# Interface mutations in a minibinder against a bacterial sensory rhodopsin transducer

The target is a bacterial sensory rhodopsin transducer.

Target sequence: MSDAIGCARWAIAAGHAPARSRGVEPAFTSHDRLCLLNAGAVLANVRVRVLYAAGAEVGPYRLSVAPRRMRHVRVNDLIFPEAIRLDEAYGLIVRSDQPVVVQFSRQDTRALMNAGMMTTAWPGID

Starting binder sequence: SEDKKDLAGARQALKMIKDIKAKIRAGASAKEIDALLDKVQDSFKNDMGYGLDFKKMASNFRTAESFVNKLIRATENLIEDLEAEQ

The predicted pose of the binder on its target:
């Protein structure tokens, strides 16, 4: 049993990036956010793949997290190698060469009242 | 080597995108801004192999400046990731 904090593989099934927002840009633009924590001593090289209900998956999107640091990345801003599809449900597969902790949040500003959610990603266990 | 070329390309693209933002704020015409954005799109494709569709992406934004701000954020994230892998 490792003393490491986090896992090398994670999944999130709850993605949806709306095309529209009602709030002040960019702070209140609707978005999904991938939250990554590297509690270890070694740079984490992270690769993210986006799976849709139909059609080809997209990715890998490369991310890195410095030792003892965190990153918050809007999924809507992942455009390299290509922009994600908007107004479509998607899932994320997150792989890292170091243990990381993965969480996911959404802010939805399409209505007059903002809506938000947060969840822990589902860890892969081998 | 491929990552080193991508880093140089991303840094150049960021300079171009920041110049576009400055021109928007200085009141440059929509025609001039569109032409500059086409050059950035070509740079991503030709220099780094990213076949982005800026016209489709930009349709999700109320203003050219808000789209350019997204491009800046995404390109800065790419640079950070490429630098970390050096």
């Amino acid at each position: 049993m490792s003393d490491a904090i986090g896992c090398a593989r994670w999944a999130i099934a709850a993605g949806h990036a709306p095309a529209r927002s009602r709030g002040v840009e960019p702070a209140f633009t609707s978005h999904d956010r991938l939250c990554l924590l590297n509690a270890g001593a070694v740079l984490a090289n992270v690769r993210v793949r986006v799976l849709y209900a139909a059609g080809a998956e997209v990715g890998p999107y490369r991310l890195s997290v410095a030792p003892r640091r965190m990153r918050h990345v809007r999924v809507n801003d992942l455009i390299f190698p290509e922009a994600i599809r908007l107004d479509e449900a998607y899932g994320l597969i997150v792989r890292s060469d170091q243990p990381v902790v993965v969480q996911f949040s959404r802010q939805d500003t399409r209505a007059l009242m903002n809506a938000g959610m947060m969840t822990t990603a589902w860890p892969g266990i081998d | 080597s491929e990552d080193k070329k991508d880093l140089a390309g991303a840094r150049q693209a960021l300079k171009m995108i920041k110049d576009i933002k400055a021109k928007i704020r200085a009141g440059a015409s929509a025609k001039e801004i569109d032409a500059l954005l086409d050059k950035v799109q070509d740079s991503f494709k030709n220099d780094m192999g990213y076949g982005l569709d800026f016209k489709k992406m930009a349709s999700n934004f109320r203003t050219a400046e808000s789209f350019v701000n997204k491009l800046i954020r995404a390109t800065e994230n790419l640079i950070e990731d490429l630098e970390a892998e050096q």

All structures and effects reported here rest on a model's assessment of the predicted interface, and none is measured.

## R73D and D81G

If R73D and D81G are made, the binder is predicted to bind worse than the starting design, which remains the template. Both sit on binder helix 4, where R73 forms a salt bridge with target D77, while D81 pairs with target R71 and hydrogen-bonds to S64. The variant cannot be placed reliably, but losing both charge pairs is a plausible cause.

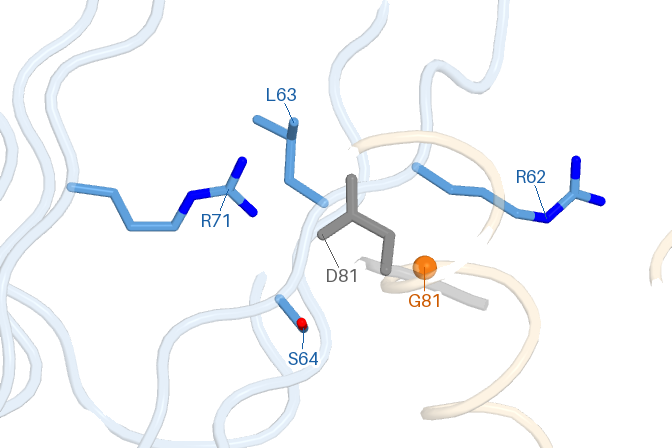
D81G beside target R62, L63, S64 and R71, with the old side chain in gray, the new in orange and target residues in blue. Here and below, any dashes link polar atoms that lie close in one sampled model; the text goes by what most predictions agree on, which may be fewer bonds.

## V40F

Here V40F sharply lowers predicted binding. V40, on binder helix 2, has no stable contact with the target, and the variant's placement is uncertain. Contacts do not explain the loss, though the larger ring may disturb the binder's own packing.

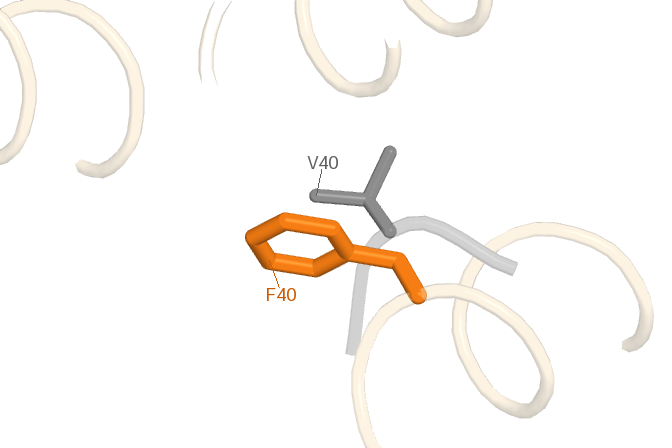
V40F, with no target residue near enough to be drawn.

## M57Y and L82Y

The variant with M57Y and L82Y is dropped, as it is predicted to bind worse. M57 on binder helix 3 rests against target I79 and A83, whereas L82 on helix 4 only grazes target R62. No dependable complex emerges. A rigid tyrosine may fit poorly where flexible methionine lies, but either mutation could be responsible.

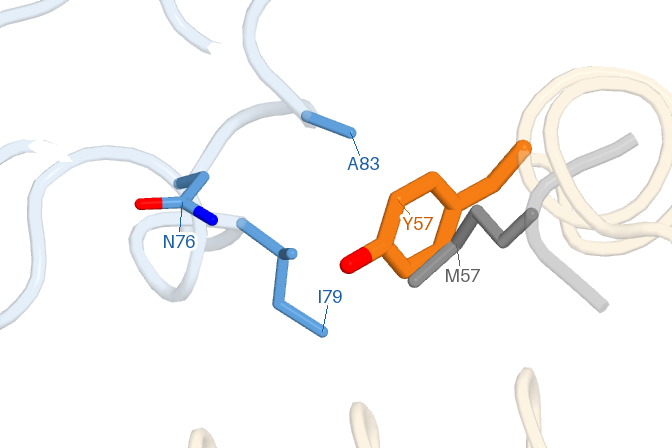
M57Y beside target N76, I79 and A83.

## L52K and S66T

Predicted binding with L52K and S66T worsens. Binder loop residue L52 lies against target I79, and S66 on helix 4 hydrogen-bonds to target E25. Threonine retains a hydroxyl, so placing a charged lysine beside a hydrophobic surface seems the likelier cost, although the new contacts are unresolved.

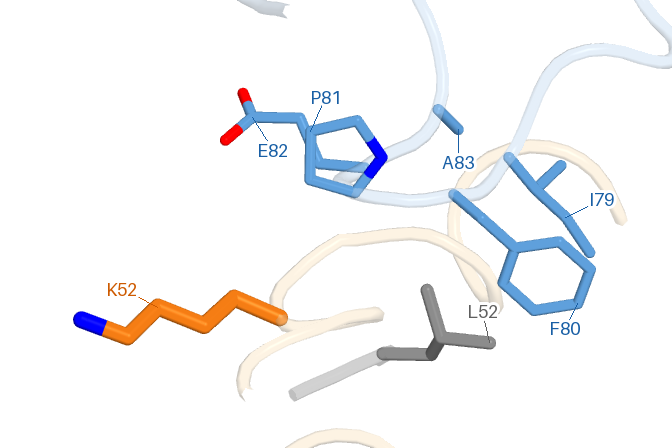
L52K beside target I79, F80, P81, E82 and A83.

## S66V and L78P

When S66V and L78P are tried, binding drops according to the model, which finds no reliable arrangement. Valine lacks the hydroxyl that binder S66 offers target E25. Proline replaces a leucine that meets target F80 and may also distort helix 4.

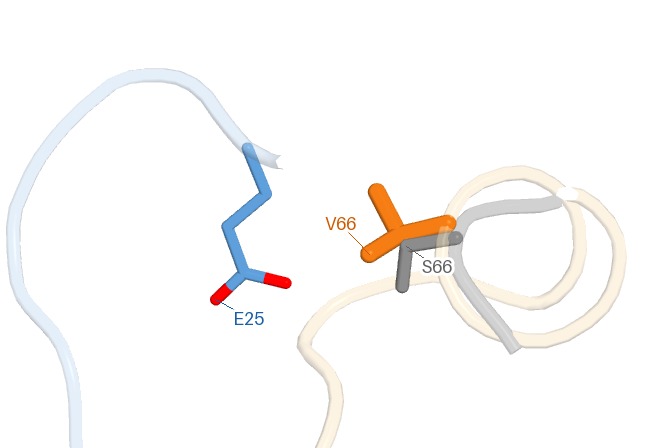
S66V beside target E25.

## R73E and D81S

If R73E and D81S are made, the binder is expected to bind worse. Its position on the target is again uncertain. Glutamate would face the like charge of target D77, and serine cannot preserve the salt bridge to target R71, but these possible costs cannot be separated.

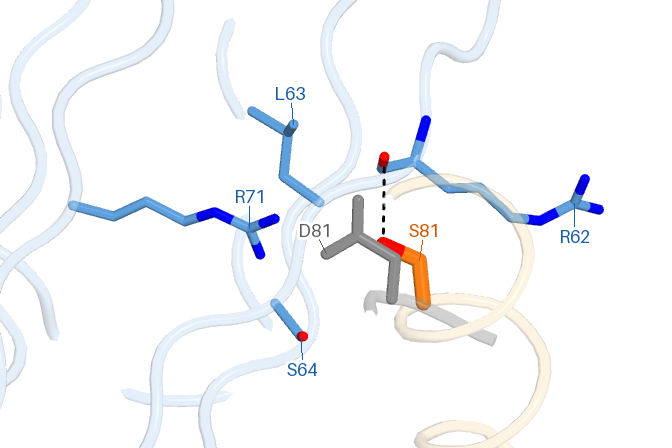
D81S beside target R62, L63, S64 and R71.

## N60W and R62Y

Here N60W and R62Y keep predicted binding about steady, leaving the template unchanged. On binder helix 3, tryptophan retains the contact of N60 with target L86 and also reaches A83. In the following loop, tyrosine leans on target R20 but gives up the hydrogen bonds from binder R62 to the backbone of target S21 and R22. Added packing may offset the lost polar contacts.

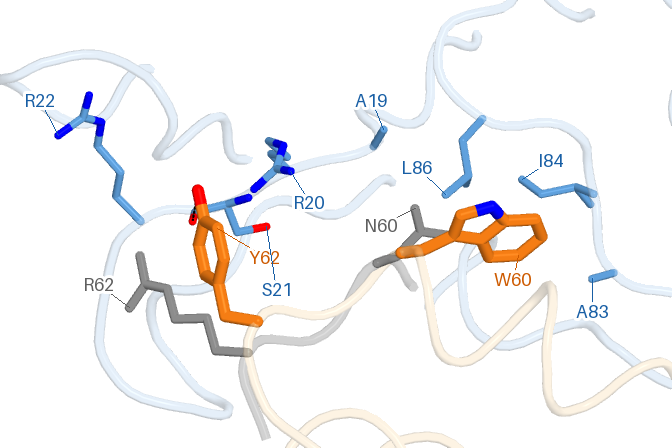
R62Y and N60W among target A19, R20, S21, R22, A83, I84 and L86.

## A84L

The A84L variant is kept as the new template, since it is predicted to bind far better. Near the end of binder helix 4, alanine touches only target L43, whereas leucine reaches both L43 and S64. The larger hydrophobic side chain probably fills space that alanine leaves empty. The gain comes despite the loss of a salt bridge from binder D3 to target R62 and a hydrogen bond from binder D81 to the side chain of target S64.

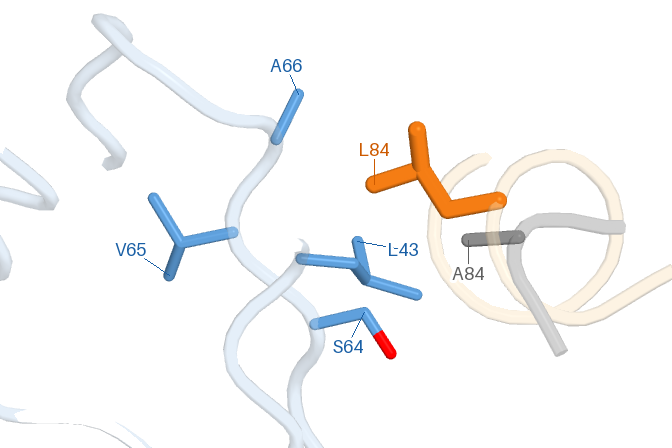
A84L beside target L43, S64, V65 and A66.

## Y50M and S66K

Modelled binding with Y50M and S66K worsens greatly against the A84L template, and no trustworthy placement is found. The ring of binder loop residue Y50 lies against target F80 and P81, a fit that methionine may not reproduce. Lysine could in principle pair with target E25, but may be too long to replace the hydrogen bond from binder S66.

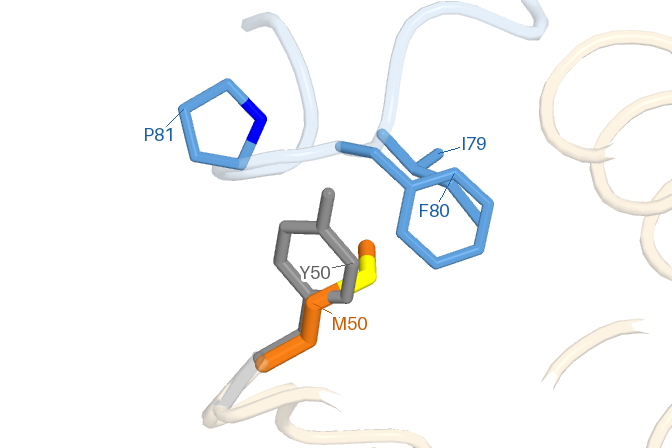
Y50M, laid onto the template's pose, beside target I79, F80 and P81.

## K70Q and D81T

When K70Q and D81T are tried, computed binding rises, and both enter the template. On helix 4, glutamine preserves the lysine's hydrogen bond to the backbone of target N76 and its packing against D77. Threonine exchanges the salt bridge with target R71 for a hydrogen bond, keeps the contacts with L63 and the S64 backbone, and adds packing and a backbone hydrogen bond at target R62. Its hydroxyl and methyl groups may suit this partly polar strand surface, although neither mutation is tested alone. The salt bridge from binder D3 also returns.

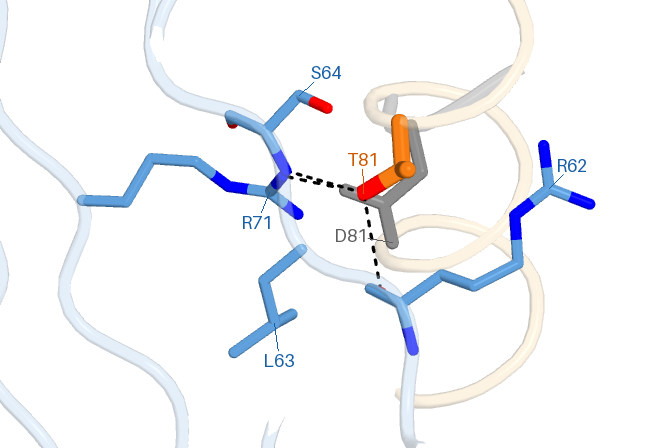
D81T beside target R62, L63, S64 and R71.

## F61L and E80R

If F61L and E80R are made, the binder is predicted to bind about equally well, and neither is retained. Binder loop residue F61 only brushes target R20, and leucine makes no lasting contact. On helix 4, arginine still lies against target R71 but forfeits the glutamate's salt bridge, suggesting that this charge pair contributes little.

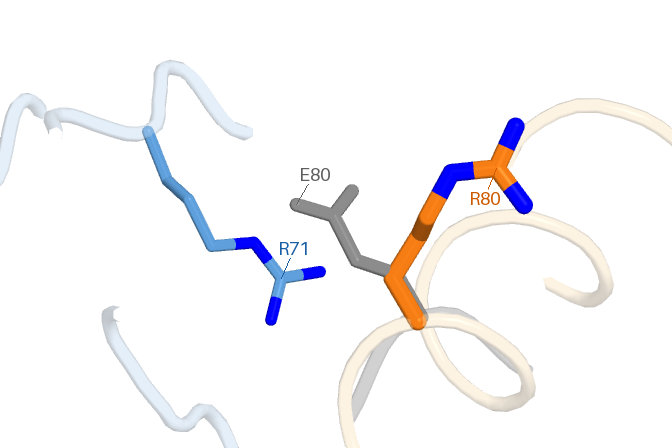
E80R beside target R71.

## Q70V and A74V

Here Q70V and A74V lower predicted binding. Valine at binder position 70 loses the hydrogen bond to the backbone of target N76 and scarcely reaches D77. One turn along helix 4, valine at 74 adds target F80 to the alanine's contacts with D77 and I79. Lost reach at 70 or crowding at 74 could account for the decline.

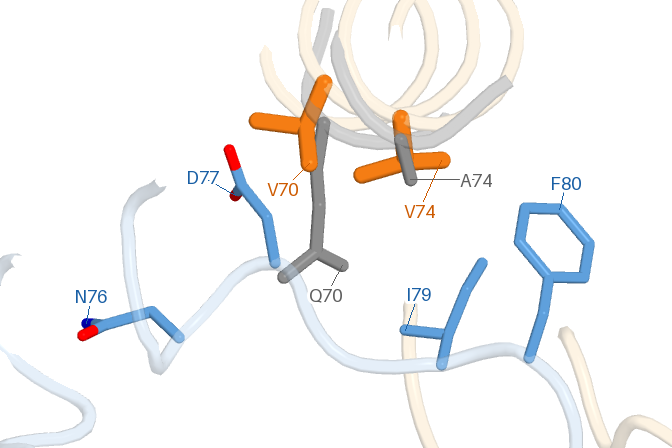
A74V and Q70V beside target N76, D77, I79 and F80.

## D6L and Q70M

The variant with D6L and Q70M becomes the template, as it is predicted to bind better. Methionine also gives up the hydrogen bond to target N76, but maintains packing against D77 and extends to I79, so reach may matter more than polarity here. On binder helix 1, D6 has no persistent contact and leucine only skims target R62. Elsewhere, binder M48 meets target F80, while binder S66 loses its hydrogen bond to target E25. The contacts point toward methionine, but its share is not isolated.

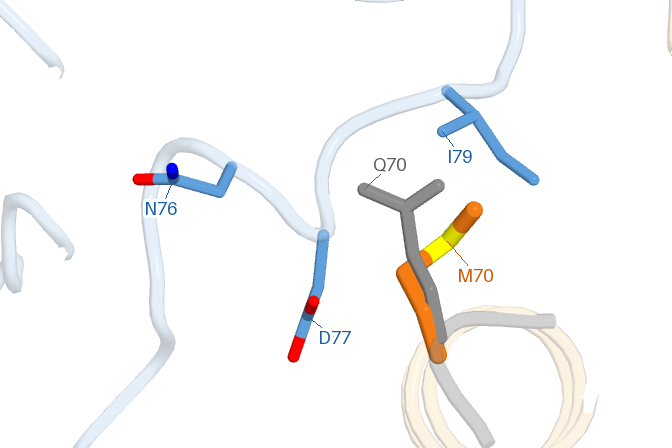
Q70M beside target N76, D77 and I79.

## N77Y and L84F

Computed binding with N77Y and L84F worsens. On binder helix 4, a backbone hydrogen bond from N77 to target R71 gives way to tyrosine packing against target V73 and D77. Phenylalanine keeps target L43 and S64 but trades V65 for A66. Binder R73, E80 and E85 each lose some packing, which suggests that one or both rings alter how the helix sits.

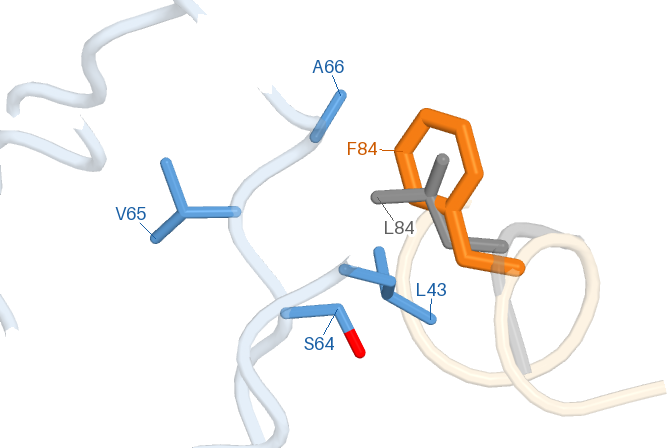
L84F beside target L43, S64, V65 and A66.

## T81L

When T81L is tried, binding drops steeply according to the model. Leucine still touches target R62 and L63, but cannot make the threonine's hydrogen bonds to target R71 and the S64 backbone. Contacts also shift farther away, including the loss of binder L52 from target F80. This single mutation suggests that the site needs a compact polar side chain.

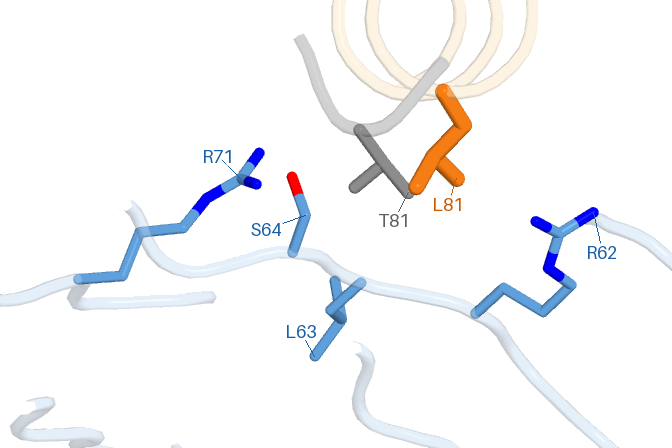
T81L beside target R62, L63, S64 and R71.

## L78W and L84M

The variant with L78W and L84M is set aside because it is predicted to bind worse. Tryptophan retains target F80 and adds target R62, while methionine meets target L43, S64 and V65 as leucine does. However, binder L52 loses its packing against target F80, as does binder T81 against target S64. The bulky indole may displace its neighbours, or methionine may fit less snugly.

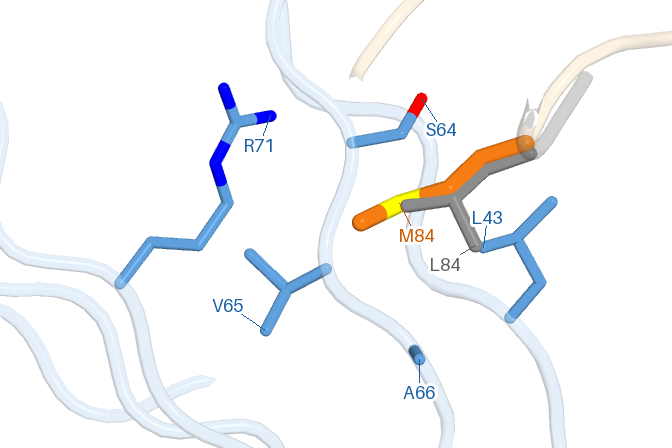
L84M beside target L43, S64, V65, A66 and R71.

## R73K

Here R73K keeps predicted binding roughly steady and is not carried forward. Binder R73 forms a salt bridge with target D77 but also lies close to the positive charge of target R74. Lysine retains only the packing against D77, so the lost attraction and the relieved repulsion may cancel.

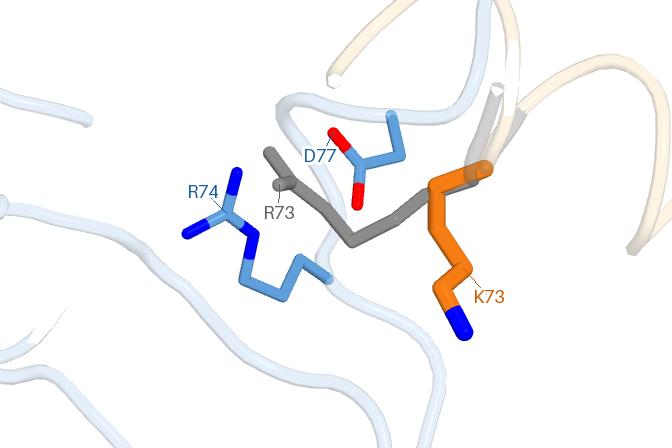
R73K beside target R74 and D77.

## D6L, K70M, D81T and A84L together

The best design carries D6L, K70M (by way of glutamine), D81T and A84L. It is predicted to bind far better than the starting design, and its interface is modelled with confidence.

Final binder sequence: SEDKKLLAGARQALKMIKDIKAKIRAGASAKEIDALLDKVQDSFKNDMGYGLDFKKMASNFRTAESFVNMLIRATENLIETLELEQ

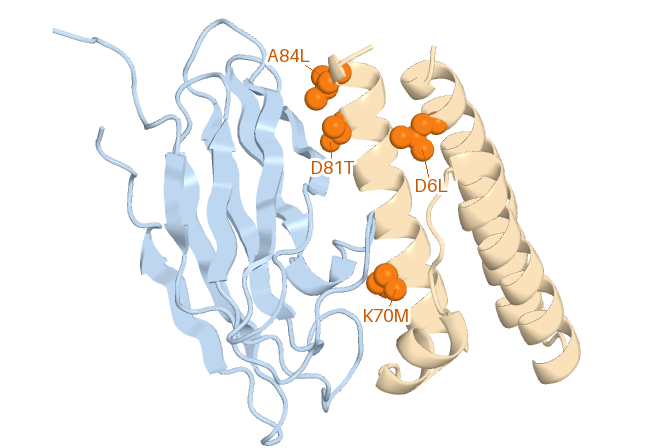
The whole final complex, with the target in pale blue, the binder in pale orange and side chains that differ from the start as orange spheres.

Against this target, the predictions favor a binder whose helix 4 combines hydrophobic packing with well-placed polar groups. The clearest preferences are leucine at binder position 84, against target L43, S64 and V65, and a compact hydrogen-bonding residue such as threonine at 81, facing target R71 and the S64 backbone. Paired mutations more tentatively support a long side chain such as methionine at binder position 70, reaching target D77 and I79. At binder position 73, beside target D77, arginine and lysine serve about equally.

The predictions also favor keeping binder Y50, L52, M57 and L78 around the hydrophobic target loop containing I79, F80, P81 and A83, although each is changed only alongside another residue. They argue most directly against leucine at binder position 81 and phenylalanine at 40. With less certainty, they disfavor an acid at 73, lysine at 52, proline within helix 4, and large aromatic rings at 57, 77, 78 or 84.